# Reshaping a minibinder's interface with a DUF1579 protein

The starting design is a 93-residue minibinder set against the strands and loops of a DUF1579 domain-containing protein from a Calditrichota bacterium.

Target sequence: MKNLLILLTLIPVFCFAQNKRLSIFDNLVGKTWVAEGVWQNGNPFKQEKTFEYSLDSTIVIANTLGFIDKTQTKFGKRNFGIRQYDKNSDSIRFWEFDVFGGLNTGTVLAEGKNLFYQYEYGGMQLTNMWEFVNDSIYNFKVGIRKNGRWAKLFLNTKFISSE

Starting design: SEKLYKAVEKAADLFKTVNEATDVAKEVAKENNFTPDQEEKLLIIVINAFGEGEFGGFGFDSDISLDDPEIKAMVEAYLAAVEKAIKEGKLKA

The binder's second and third helices cover the target's Y121, G122 and M124, while the following loop reaches across the target's W39, R78 and F100. All structures and binding outcomes here are predictions, with no experimental measurements behind them. Each mutant is built on the working design, the best so far, and compared with it.

## The end of helix 3 and its loop

As a result of F50->K and E54->L, predicted affinity increases. In the binder's loop, L54 keeps the backbone hydrogen bond to target R78, adds packing against Y119 and removes a negative charge from beside D98. On helix 3, K50 replaces a phenylalanine that only grazed target K70, bringing like charges together. The leucine looks more helpful, but a paired change cannot establish that. Both mutations carry forward.

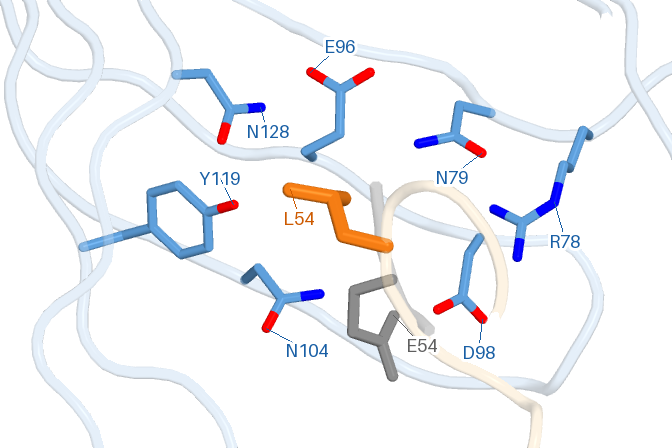
E54->L near target R78, D98, N104 and Y119, with the old side chain gray, the new one orange and target residues blue. Throughout, dashed lines are the polar contacts of just the one model drawn; the text goes by what most predictions agree on, which may be fewer bonds.

Computationally, the binder carrying E52->W and G57->W binds less well than the working design. W52 still touches target F100 but gives up a salt bridge to K70 and a backbone hydrogen bond to Y121. W57 gains contacts around target K70 and Q72, while binder F58 loses its contact with target F154. The bulky rings may cost more than they add.

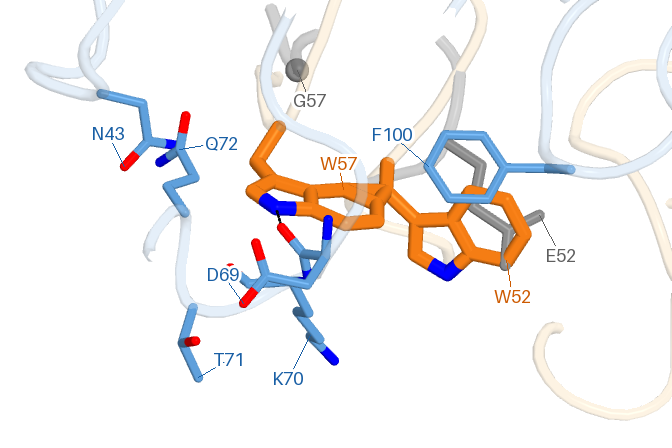
E52->W and G57->W among target N43, K70, Q72 and F100.

Our model estimates that the reversal L54->E does not change binding. Glutamate keeps the backbone bond to target R78 and loses the packing on N104 and Y119. That packing apparently matters little in this pose, which points to F50->K as the source of the earlier gain. The working design keeps L54.

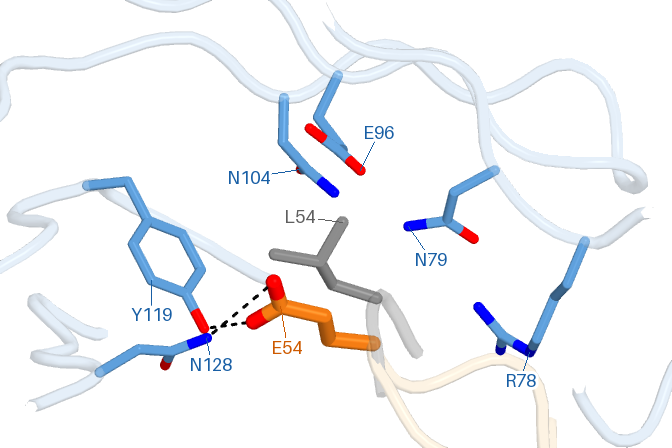
L54->E beside target R78, N104 and Y119.

## The helical face and the neighboring loop

Modeling suggests that, upon T22->V, the binder loses a great deal of affinity. On helix 2, either side chain rests against target G122, so the contacts do not explain the drop. Valine has nearly threonine's shape but no hydroxyl, hinting that a polar group matters beside this stretch of target backbone.

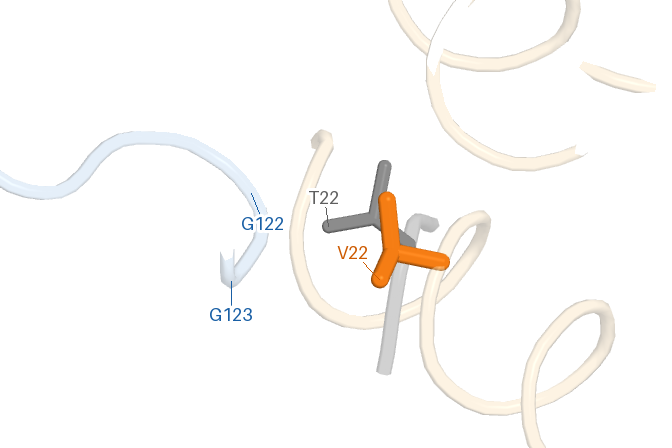
T22->V against target G122 and G123.

Introduced into the working design, E40->D and G57->M produce a predicted loss in binding. On helix 3, E40 lies against target I144 and forms a salt bridge with K152; the shorter aspartate makes no lasting contact. In the loop, M57 gives up glycine's backbone hydrogen bond to target W39 for glancing contacts. Either mutation could be responsible.

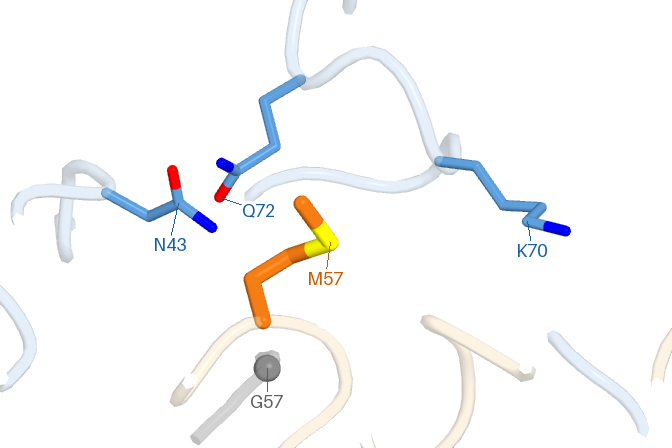
G57->M near target N43, K70 and Q72.

As a result of F58->K, computed affinity rises. The loop's phenylalanine lay on a hydrophobic patch formed by target W39, Y121, L126 and F154. The lysine instead makes backbone hydrogen bonds with target N43 and K70, despite the latter's like charge. The pose shifts, and binder L54 moves onto the vacated patch. The gain plausibly comes from this rearrangement as a whole, and K58 joins the working design.

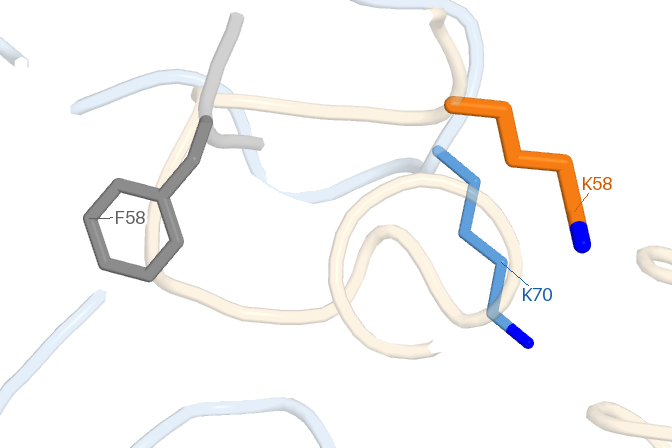
F58->K beside target K70, with the old binder laid onto the new pose.

Computationally, the L43->E mutant binds far less well than the working design. On helix 3, leucine covers target G123 and M124, whereas glutamate retains only G123. Several of the binder's loop contacts also disappear. A charged group is probably a poor substitute for a hydrophobic one against methionine.

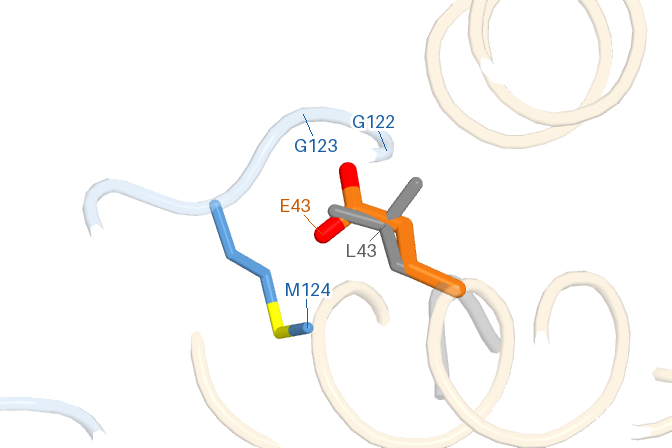
L43->E against target G122, G123 and M124.

## The loop between target K70 and the hydrophobic patch

Our model estimates that F55->G and F60->Q together boost binding. G55 keeps the backbone hydrogen bonds to target N41 and N43 while giving up the ring's contact with F154. Binder position 60 only brushes target N41 before and after, and binder K50 gains a backbone bond to target K70. Glycine may let the loop settle more comfortably, but neither mutation is tested alone. Both carry forward.

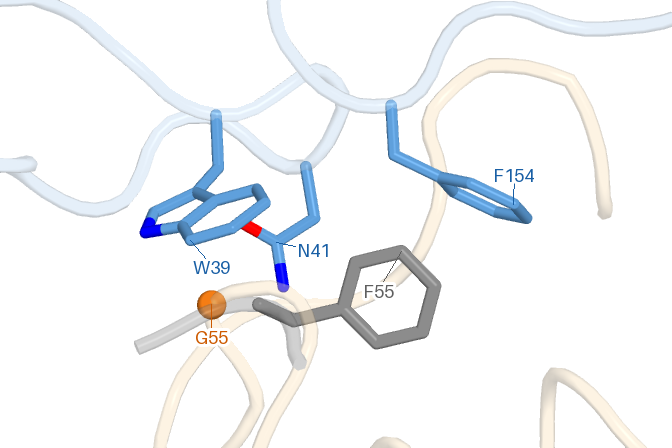
F55->G near target W39, N41 and F154.

Modeling suggests that, with L54->P and Q60->Y, the binder loses affinity. Proline touches target Y121 but no longer reaches L126 or F154, and binder G56 loses its backbone hydrogen bond to target Q72. Y60 remains peripheral, so the short, rigid proline is the likelier cause, though this is unproven.

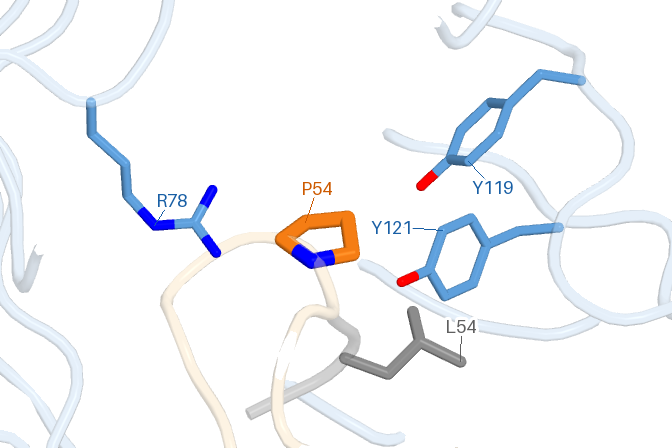
L54->P near target R78, Y119 and Y121, with the old binder laid onto the new pose.

Introduced into the working design, K50->E produces a loss in modelled binding. The mutation removes the like-charge pairing with target K70 and keeps the backbone bond, yet forms no salt bridge. Instead, binder D13 loses its own bridge to K70, and binder N19 its hydrogen bond to target G122. With binder D13 and E52 already engaging K70, another acid may unsettle the arrangement.

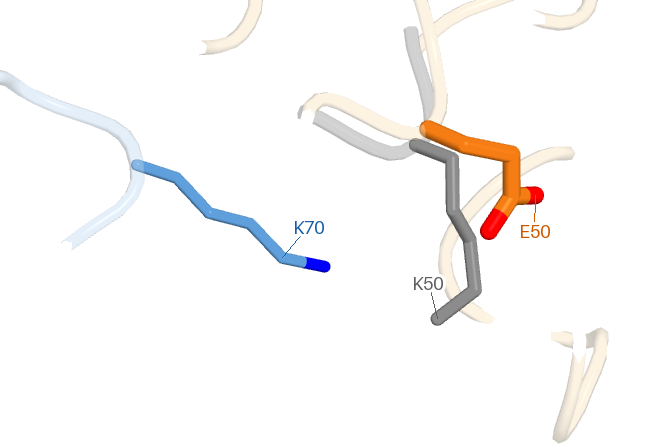
K50->E beside target K70.

As a result of G57->I, predicted affinity decreases. Isoleucine adds contacts with target N43, K70, T71 and Q72, but binder G55 and G56 lose their backbone hydrogen bonds to target N41 and Q72, respectively. Glycine's conformational freedom seems worth more here than extra packing.

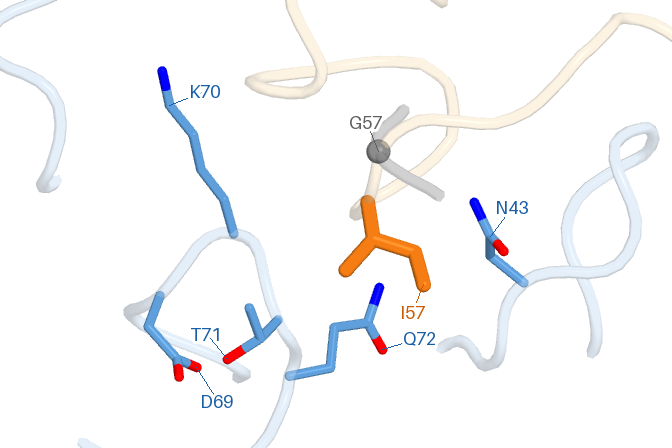
G57->I among target N43, K70, T71 and Q72.

Computationally, the binder carrying L54->V and G57->Q compares unfavorably with the working design. The shorter valine keeps target Y121 and F154 but misses L126. Q57 hydrogen-bonds to target N43 and Q72, while the backbone bonds from binder K50 and G56 are lost. Both thinner packing and a disturbed loop could contribute.

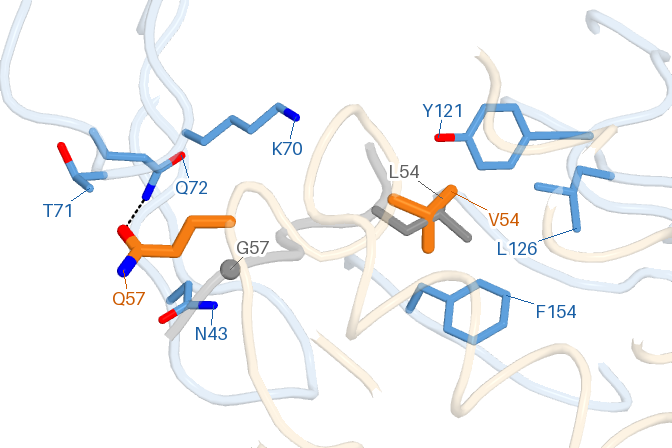
L54->V and G57->Q with target N43, Q72, Y121, L126 and F154.

Our model estimates that V18->T and L54->M leave binding about the same. On helix 2, T18 preserves the packing against target Y121 and adds a hydrogen bond to it. M54 keeps leucine's partners and also reaches target M124. These conservative changes add contacts without a clear net benefit, so neither is kept.

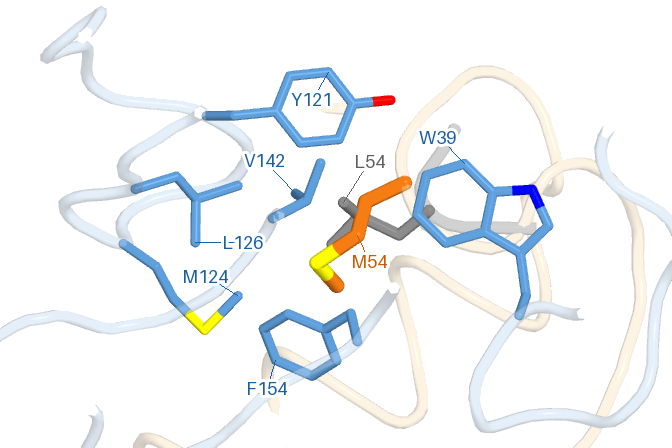
L54->M against target Y121, M124, L126 and F154.

Modeling suggests that, upon L54->Y, the binder retains its affinity. The ring covers leucine's partners and extends to target W39, but binder K50 and G56 lose their backbone bonds to the target. The patch appears to accept a larger side chain, with gains and losses roughly cancelling. L54 stays.

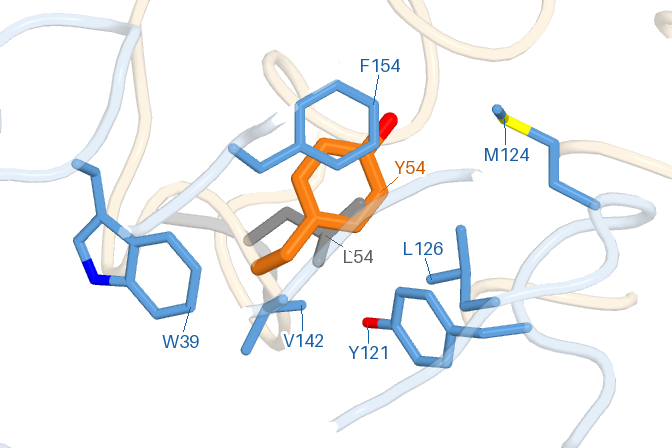
L54->Y against target W39, Y121, L126 and F154.

Introduced into the working design, E52->A and L54->G produce a predicted drop in binding. Alanine gains a backbone hydrogen bond to target Y121 but loses the K70 salt bridge, the F100 packing and the R78 backbone bond. Glycine hardly reaches the hydrophobic patch. Both truncations remove plausible anchors, and their effects cannot be separated.

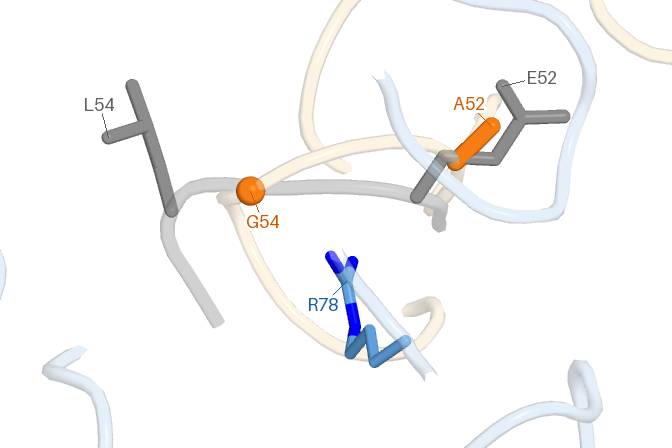
E52->A and L54->G near target R78, with the old binder laid onto the new pose.

## The whole interface

The best design carries F50->K, E54->L, F55->G, F58->K and F60->Q. It is predicted to bind far better than the starting design, and its interface is modelled with confidence.

Final design: SEKLYKAVEKAADLFKTVNEATDVAKEVAKENNFTPDQEEKLLIIVINAKGEGLGGGKGQDSDISLDDPEIKAMVEAYLAAVEKAIKEGKLKA

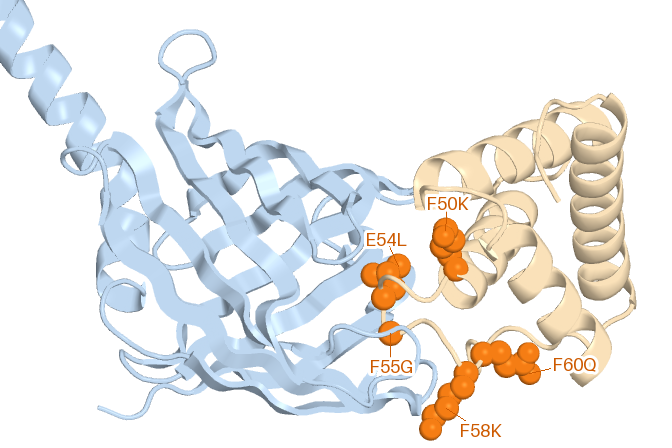
The final complex, with the target pale blue, the binder pale orange and side chains that differ from the start as orange spheres.

On the binder's helices, the predictions strongly favor threonine over valine at 22, beside target G122, and hydrophobic leucine over glutamate at 43, against target M124. Near target K70, they favor lysine over glutamate at binder position 50, with D13 and E52 supplying salt bridges. Binder E40 reaches target I144 where aspartate does not, although it was never changed alone.

In the final pose, the predictions favor a sizeable, largely hydrophobic side chain at binder position 54 to cover target Y121, L126 and F154. Leucine, methionine and tyrosine fit, while proline, valine and glycine each appear in a poorer double mutant. The surrounding loop does best with lysine rather than phenylalanine at 58 and with a run of glycines whose backbone bonds to target N41, N43 and Q72. The predictions argue against adding bulk at 57, even when it makes new contacts.